A glutamate on a β-strand stands out in this site on Immunity protein 10 from Gammaproteobacteria, an acidic side chain beside a largely hydrophobic stretch of sheet. The binder is a 121-residue nanobody, numbered sequentially along its chain and not by an antibody scheme. All structures and changes in binding described here are computed predictions, not experimental observations.

Target sequence: MGTFAFEAKSVAIEQPVGEFHLVGFADSEFNTNIYLMLQRALEFDDQDVELGMDTYHVEWCGQESSGYGGISQFVLKTNCAEITFSPNTAETLDGLVRLFISFQLSPSEHLALRAALTSIFEGSGCLVVAGA

Starting nanobody: QVQLVESGGGLVQPGGSLRLSCAASGFTFSSYYMTWVRQAPGKGPEWIATILTSGMRLYADSTKGRFTISRDNAKNTLYLQMTSLKPEDTALYYCARQGRGPTSATDYDYRGPGTQVTVSS

In silico complex, binder last:
């Protein structure tokens, strides 16, 4: 079972040009070694649906370790996130089954993170907001 | 019309350094993620680095610690500083703009024609 943990010293919450939501957890702002990036388009066209791109996208430590969907549970706590990946997705992410991310955010930053994750995981049912 | 034009490539000895530039026009540069990709002869494209609008920088394992992505939004220019170059770094290097989808290496909406980097003794 592939389990990994890291501290996110940088958390990005973005909506570039209003086209998609992005949440990034990175171990550094400028010299990133470890990161998880989550993205979701605001709208899907027929080609997105046909190609299976009508859900969120996950990228783990490189574009080669990425795919659409595949989080069975995302537990957001005050100072950390606990993420479980489906078996098929774990194979795509270099065997990553379970990921623990710690962070320190202000209440307003945490509220923004929660809102962004709610939008990213809309319709997927995997997001759980829990106490620390 | 969106244009991306790379420069700064050339022939360099192993251990050397180069700085690549990508001049962007025809769009609001500061509002887009920007990415460097390289392609060696006979190989598929290889993602090198991405810089987000927040300034967060993401690097491929093969170039971590040797390559630095940066941007100057006032000049609409993306940079790649390369050091400790190896023969394996020989490739066509191009910059790319993020489209509507995720930042995977094959899903960019615009790319430049590229600049050749050749590392040879």
């Amino acid at each position: 079972m592939g389990t990994f943990a890291f501290e996110a010293k940088s958390v990005a919450i973005e909506q570039p040009v209003g086209e998609f939501h992005l949440v990034g957890f990175a171990d550094s702002e400028f010299n990133t070694n470890i990161y998880l990036m989550l993205q979701r388009a605001l709208e899907f066209d027929d080609q997105d649906v046909e190609l299976g791109m009508d859900t969120y996208h996950v990228e783990w430590c490189g574009q080669e370790s990425s795919g659409y969907g595949g989080i069975s549970q995302f537990v957001l706590k005050t100072n950390c996130a606990e993420i479980t990946f489906s078996p098929n997705t774990a194979e795509t992410l270099d065997g990553l089954v379970r990921l623990f991310i710690s962070f320190q955010l202000s209440p307003s930053e945490h509220l923004a993170l929660r809102a962004a994750l709610t939008s990213i995981f809309e319709g997927s049912g995997c997001l759980v907001v829990a106490g620390a | 019309q969106v244009q991306l034009v790379e420069s700064g490539g050339g022939l360099v000895q192993p251990g050397g350094s180069l700085r690549l530039s990508c001049a962007a026009s025809g769009f609001t540069f500061s509002s887009y993620y920007m990415t460097w990709v390289r392609q060696a002869p006979g190989k598929g494209p290889e993602w090198i680095a991405t810089i987000l609008t927040s300034g967060m920088r993401l690097y491929a394992d093969s170039t971590k610690g040797r390559f630095t992505i940066s941007r100057d939004n006032a000049k609409n220019t993306l940079y790649l500083q390369m050091t400790s170059l190896k023969p394996e770094d020989t490739a066509l290097y191009y910059c790319a703009r993020q489209g509507r989808g995720p930042t995977s290496a094959t899903d960019y909406d615009y790319r430049g024609p590229g600049t050749q980097v050749t590392v040879s003794s």

That glutamate, target Glu14, makes hydrogen bonds with Thr53 and Ser54 in the nanobody's CDR2. The same loop lays Leu52, Met56 and Leu58 across the sheet. CDR1 meets the target around Pro16, Val17 and Phe20, while CDR3 reaches its Gln39, Glu43, His57 and Gln63. Each step makes one or more substitutions in the best design so far.

Step 1 is Thr103→Asn in CDR3. Next to the starting design, the variant is predicted to bind the target about equally well. The threonine only grazes target Gln63, whereas the asparagine rests against target Asp48. Meanwhile the backbone of binder Ala105 loses its hydrogen bond to Gln63, so gain and loss may cancel. The substitution is not kept.

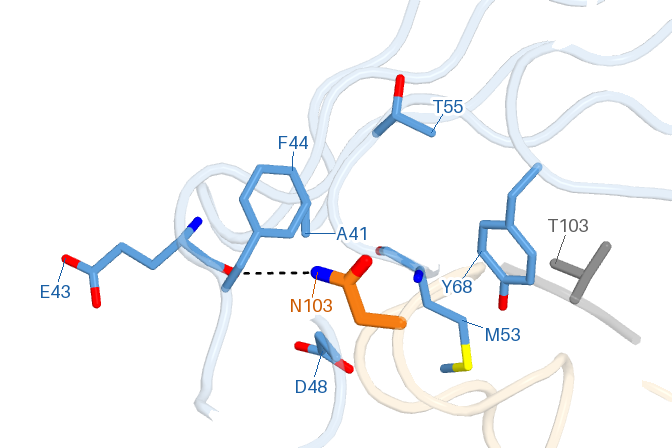
Thr103→Asn, with the old side chain in gray laid onto the new pose, the new one in orange, and target residues including Asp48, Met53 and Tyr68 in blue. Here and below, any dashes link polar atoms that lie close in one sampled model; the text counts only contacts that most of the models share.

Step 2 pairs Tyr59→Thr in CDR2 with Ala105→Tyr in CDR3. Against the best design so far, the variant loses on predicted affinity. Tyr59 lightly touches target Phe30 and Thr32, and Ala105 bonds to target Gln63 through its backbone. The variant cannot be placed reliably on the target, so its contacts offer no explanation, and both substitutions are dropped.

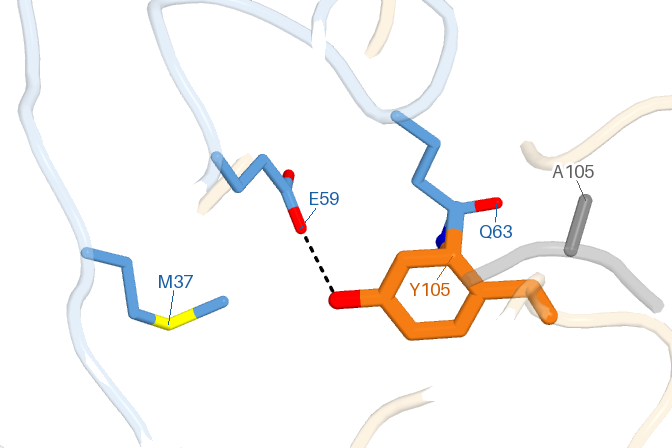
Ala105→Tyr, with target Met37, Glu59 and Gln63.

Step 3 is Ser104→Asn in CDR3. This variant is expected to keep roughly the same affinity. The serine brushes target Gln63, and the asparagine brushes target Tyr68 instead. Neither small polar side chain engages the target much, which probably explains the indifference. Ser104 stays.

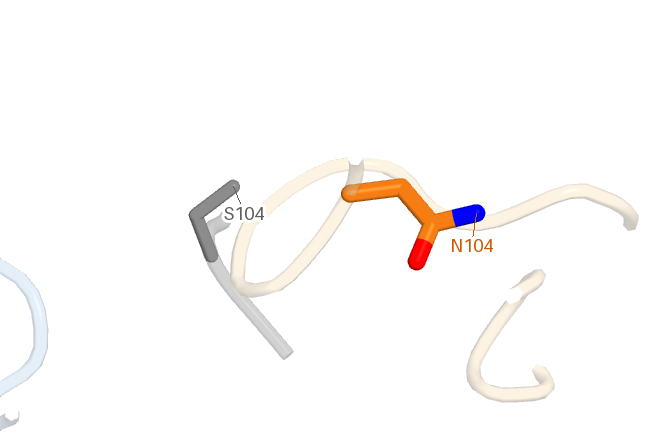
Ser104→Asn, with the old binder laid onto the new pose and no target residue near enough to draw.

Step 4 combines Gly55→Ala and Met56→Gly in CDR2 with Arg100→Tyr and Asp107→Phe in CDR3. The model says these substitutions greatly weaken the interface. Beforehand, Met56 covers target Ser10, Ala12 and Ala26, and Arg100 hydrogen-bonds to the backbone of target Glu43. Gly55 hardly reaches target Glu29, and Asp107 has no lasting contact. Glycine cannot replace the methionine's nonpolar surface, a plausible cost, but with four changes and no dependable pose the cause stays open. None is kept.

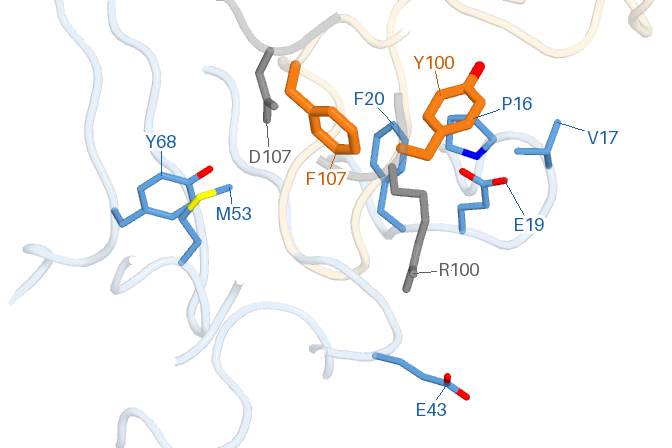
Arg100→Tyr and Asp107→Phe laid onto the earlier pose, with target residues including Val17, Glu19, Phe20 and Glu43.

Step 5 is Met56→Tyr alone. In the model, this likely makes the nanobody a far looser binder than the best design so far. Methionine is slender and flexible, suited to lying over the small side chains of target Ser10, Ala12 and Ala26. No convincing bound arrangement emerges for the tyrosine variant, so it is only an inference that this patch needs the methionine's particular shape. Met56 is retained.

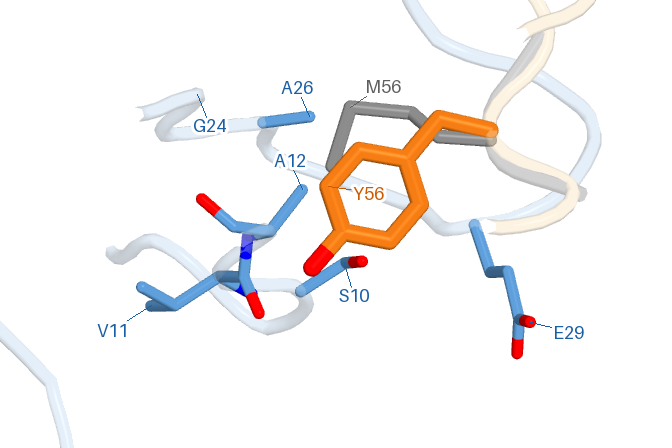
Met56→Tyr laid onto the earlier pose, with target Ser10, Val11, Ala12, Gly24, Ala26 and Glu29.

Step 6 makes Leu52→Phe and Tyr59→Pro in CDR2, and Arg100→Asn and Ser104→Lys in CDR3. The prediction marks the set as strongly affinity-lowering. It replaces a leucine seated on target Leu22 and Met37, the arginine that reaches target Glu43, and two residues with only glancing contacts. The variant's position on the target is uncertain. A phenyl ring might fit the leucine's place poorly, and proline might distort the binder's strand, but neither is tested alone. The set is discarded.

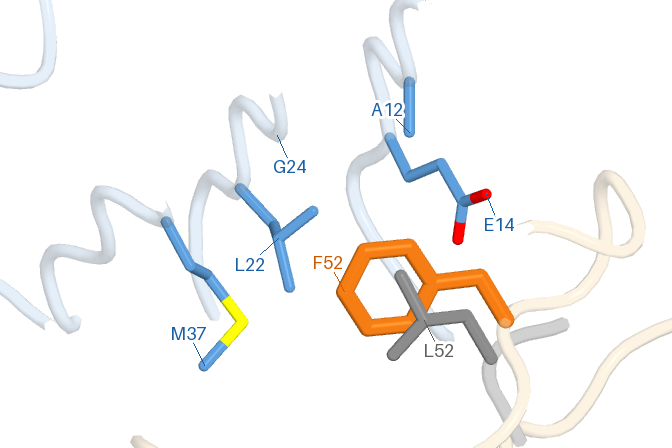
Leu52→Phe, with target Ala12, Glu14, Leu22, Gly24 and Met37.

Step 7 is Thr103→His. Next to the best design so far, the variant is modelled as binding about as well. In place of the threonine's faint contact with target Gln63, the histidine lies against target Tyr68 and bonds to it through its own backbone. Binder Tyr33 also gains contact with target Glu14. These gains may be offset in CDR3, where Arg100 lets go of target Glu43 and Pro102 leaves target His57. The starting design still stands.

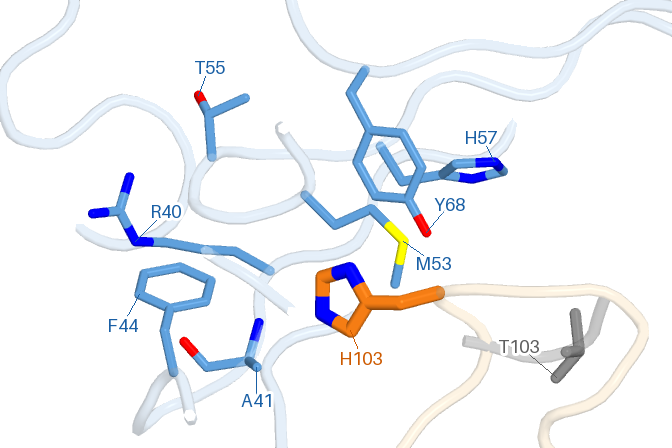
Thr103→His, with the old binder laid onto the new pose, among target residues including Phe44, His57 and Tyr68.

Step 8 is Gln98→Tyr in CDR3. Against the best design so far, the variant wins on predicted affinity. The glutamine scarcely touches target Phe20, whereas the tyrosine packs against Phe20 and Gln39 and hydrogen-bonds to the latter. An aromatic ring with a polar tip appears to suit a spot where a phenyl ring and an amide sit together. Elsewhere, binder Tyr33 settles on target Glu14 and the backbone of binder Pro102 bonds to target Tyr68, while binder Arg100 and Ala105 lose their bonds to Glu43 and Gln63. Tyr98 is carried forward.

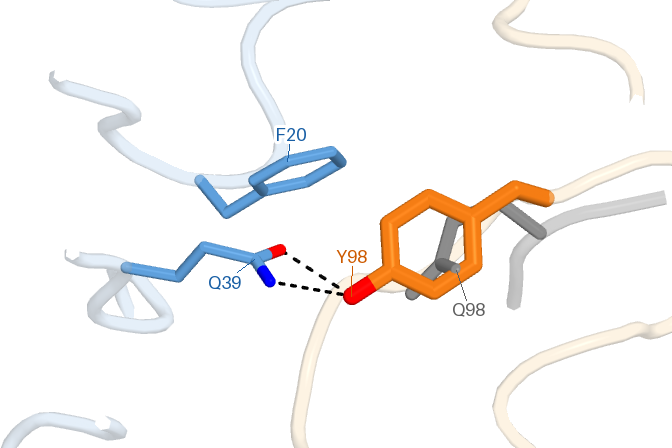
Gln98→Tyr, with target Phe20 and Gln39.

Step 9 joins Leu58→Ile in CDR2 with the reversion Tyr98→Gln. The variant is predicted to lose a great deal of affinity. Isoleucine covers target Tyr35 and Met37 just as leucine does, but the restored glutamine has no stable hold on target Phe20 or Gln39. Binder Arg100 regains target Glu43 and forms a salt bridge with target Asp48, and binder Ser54 adds packing on Glu14, without making up the difference. Given step 8, losing the tyrosine is the likelier cause, though the isoleucine may contribute. Neither change is adopted.

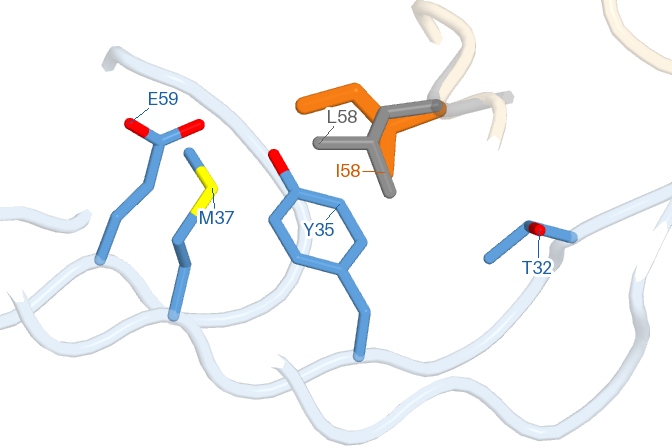
Leu58→Ile, with target Thr32, Tyr35, Met37 and Glu59.

Step 10 pairs Tyr32→Leu in CDR1 with Thr53→Ile in CDR2. The model says the pair strengthens the interface. Leucine keeps the tyrosine's contact with target Val17. Isoleucine gives up the threonine's side-chain hydrogen bond to target Glu14, but bonds to it through the backbone and packs against both Glu14 and Pro16. A glutamate has a nonpolar stem, which together with the proline ring may welcome an aliphatic neighbour.

Nearby, binder Ser31 gains a backbone-to-backbone bond with target Val17. Binder Tyr33 moves its packing and hydrogen bonding from Glu14 to target Gln39, and binder Tyr98 loses its own bond to Gln39. The credit cannot be divided between the substitutions, and both are carried forward.

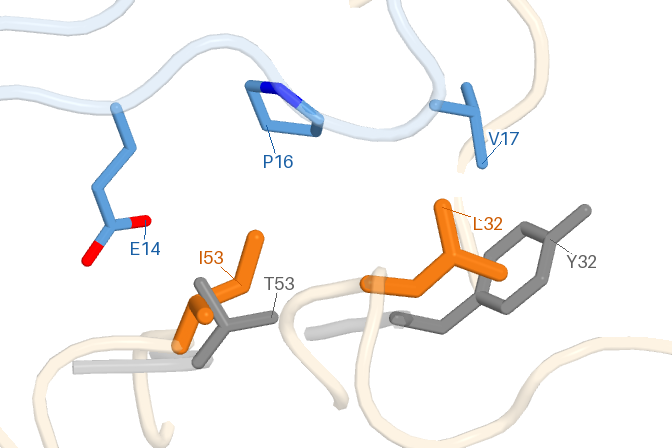
Thr53→Ile and Tyr32→Leu, with target Glu14, Pro16 and Val17.

Step 11 makes Ser31→Trp in CDR1 along with Ile53→Asn, Ser54→Tyr and Leu58→Tyr in CDR2. Together they are expected to make a much looser binder than the best design so far. All four original residues engage the target: Ser31 at Val17, Ile53 at Glu14 and Pro16, Ser54 through hydrogen bonding to Glu14, and Leu58 on Tyr35 and Met37. The new aromatic side chains may be too bulky for such close quarters, though there is no trustworthy pose to confirm it. None is kept.

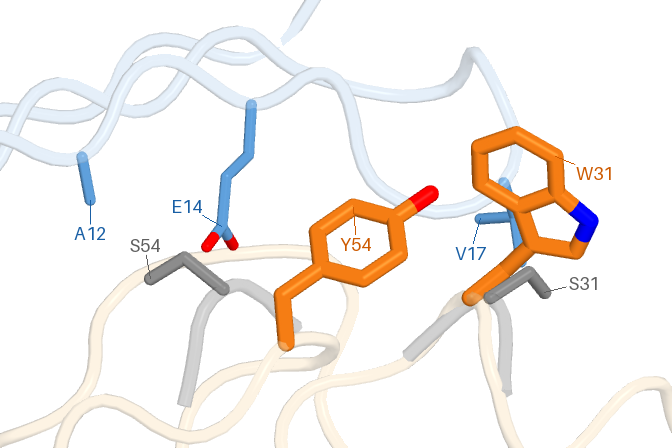
Ser31→Trp and Ser54→Tyr laid onto the earlier pose, with target Ala12, Glu14 and Val17.

Step 12 combines Leu52→Ile, Ile53→His and Met56→Trp in CDR2 with Pro102→Thr in CDR3. The variant is computed to be sharply affinity-lowering. Before the change, Leu52 and Ile53 hold their places on the target, and Met56 spans its Ser10, Val11, Ala12, Gly24 and Ala26. Pro102 rests on target Gln39 and His57, with a backbone bond to Tyr68. The new contacts cannot be read with confidence. An aromatic residue at binder position 56 echoes step 5, but any of the four could matter, and all are dropped.

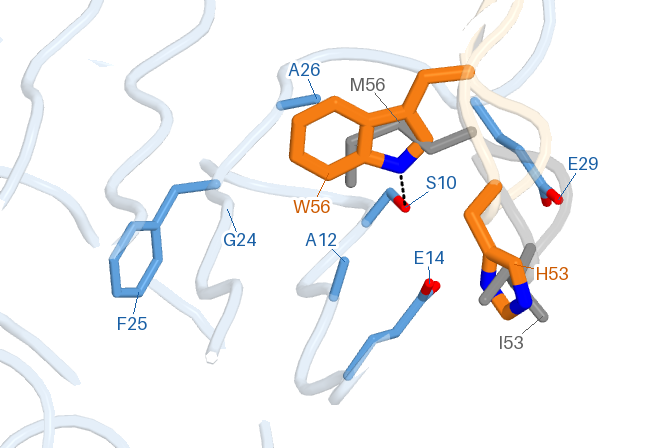
Met56→Trp and Ile53→His, with target residues including Ser10, Ala12, Glu14 and Ala26.

Step 13 spans all three loops with Tyr33→Lys, Arg57→Leu, Tyr59→Ile and Gly101→Glu. Next to the best design so far, the variant is predicted to bind far worse. Lysine keeps a hydrogen bond to target Gln39 but loses the tyrosine's packing, including that on hydrophobic Pro16, Phe20 and Leu22. Its CDR1 neighbours Ser31 and Leu32 also lose contacts with target Val17. Glu101 reaches target Tyr68 and the backbone of Ala41, yet brings its negative charge close to target Asp48.

Leu57 preserves the arginine's backbone bonds to target Glu29 and Thr32 and its packing on Phe30, and Ile59 stays peripheral. Lost CDR1 packing and charge repulsion are therefore the likelier causes, although neither is isolated. The set is not adopted.

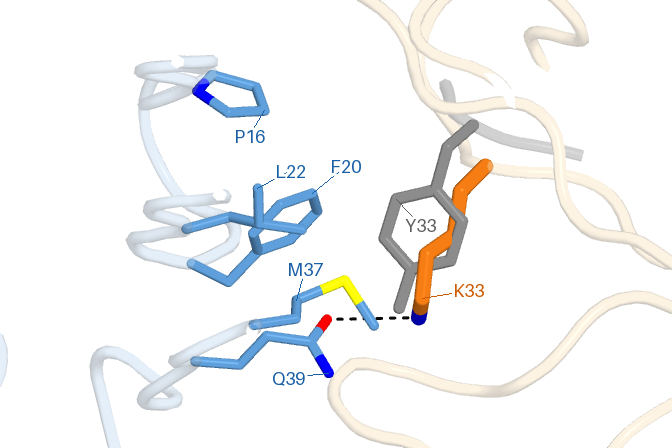
Tyr33→Lys, with target Pro16, Phe20, Leu22, Met37 and Gln39.

Step 14 makes Met56→Leu and Tyr59→Ile in CDR2, and Arg100→Tyr and Tyr108→His in CDR3. The variant loses much of its modelled affinity. The shorter, branched leucine touches target Ala26 and Glu29 and leaves the rest of the methionine's patch uncovered, while binder Leu52 slips off target Met37. Tyr100 trades the arginine's salt bridge with target Asp45 for faint contacts, and His108 lacks the tyrosine's hydrogen bond to target Gln63. Ile59 changes little. Several losses may add up, and nothing is kept.

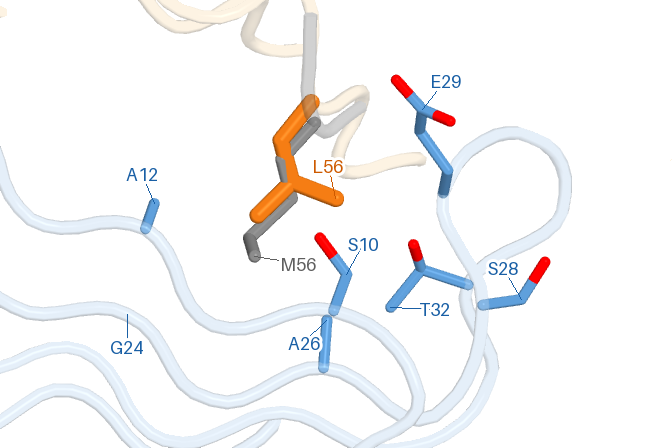
Met56→Leu, with target residues including Ser10, Ala12, Gly24, Ala26 and Glu29.

Step 15 spans all three loops with Ser31→Gly, Tyr33→Ile, Leu58→Ile and Gly101→Leu. The variant is predicted to gain affinity. Where Gly101 only skims target Phe20, leucine packs against target Asp48 and Met53 without bringing a charge. Ile58 holds target Tyr35 and Met37 and adds Thr32. Ile33 stays on target Pro16 and Phe20 but gives up Leu22 and Gln39, and Gly31 keeps the backbone bond to target Val17 without the serine's packing.

Elsewhere in the binder, Arg97 forms a salt bridge with target Glu19, Leu52 reaches target Glu14 and Tyr98 reaches target Met37, while Trp47 leaves target Gly62. Added nonpolar contact is a plausible reason for the gain, but no single substitution can claim it. All four are kept.

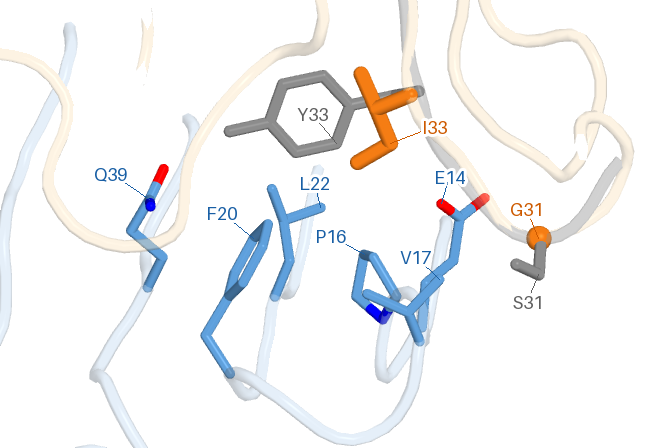
Tyr33→Ile and Ser31→Gly, with target residues including Pro16, Val17, Phe20 and Leu22.

The design from step 15 is the best overall, with a confidently modelled interface and far better predicted binding than the starting nanobody. It carries Ser31→Gly, Tyr32→Leu, Tyr33→Ile, Thr53→Ile, Leu58→Ile, Gln98→Tyr and Gly101→Leu.

Final nanobody: QVQLVESGGGLVQPGGSLRLSCAASGFTFSGLIMTWVRQAPGKGPEWIATILISGMRIYADSTKGRFTISRDNAKNTLYLQMTSLKPEDTALYYCARYGRLPTSATDYDYRGPGTQVTVSS

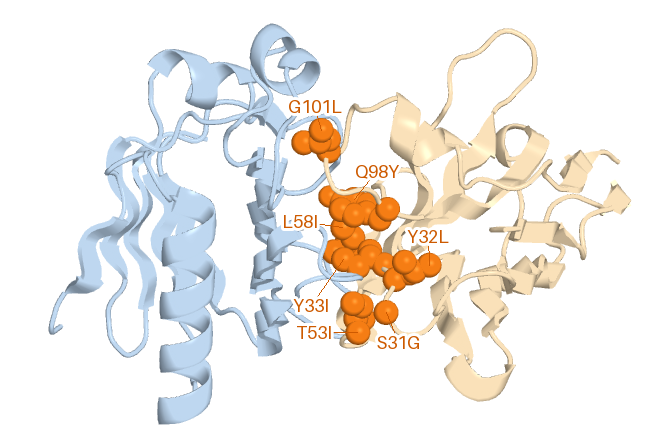
The whole final complex, with the target in pale blue, the binder in pale orange and the side chains that differ from the start as orange spheres.

Against this target, the predictions favor a CDR2 that covers the sheet with well-fitted, nonaromatic hydrophobic side chains. That means leucine at binder position 52 on target Leu22 and Met37, isoleucine at 53 against Glu14 and Pro16, methionine at 56 over the small residues around Ala12 and Ala26, and leucine or isoleucine at 58 on Tyr35. Polar anchoring comes from binder Ser54 at target Glu14 and from the binder's backbone at 31 and 57. In CDR1, they favor hydrophobic residues at 32 and 33, facing target Pro16, Val17 and Phe20. In CDR3, tyrosine at 98, against target Phe20 and Gln39, is the only gain traced to a single substitution. Binder Arg100, Leu101 and Pro102 complete that side of the interface, while 103 and 104 tolerate the polar replacements tried.

The predictions disfavor tyrosine at binder position 56 most directly, and every other variant lacking Met56 also fares badly. On the weaker evidence of combined substitutions, they also argue against lysine at 33, bulky aromatics at 31, 52, 54 and 58, replacing Tyr59 or Arg100, and placing an acidic side chain at 101 beside target Asp48.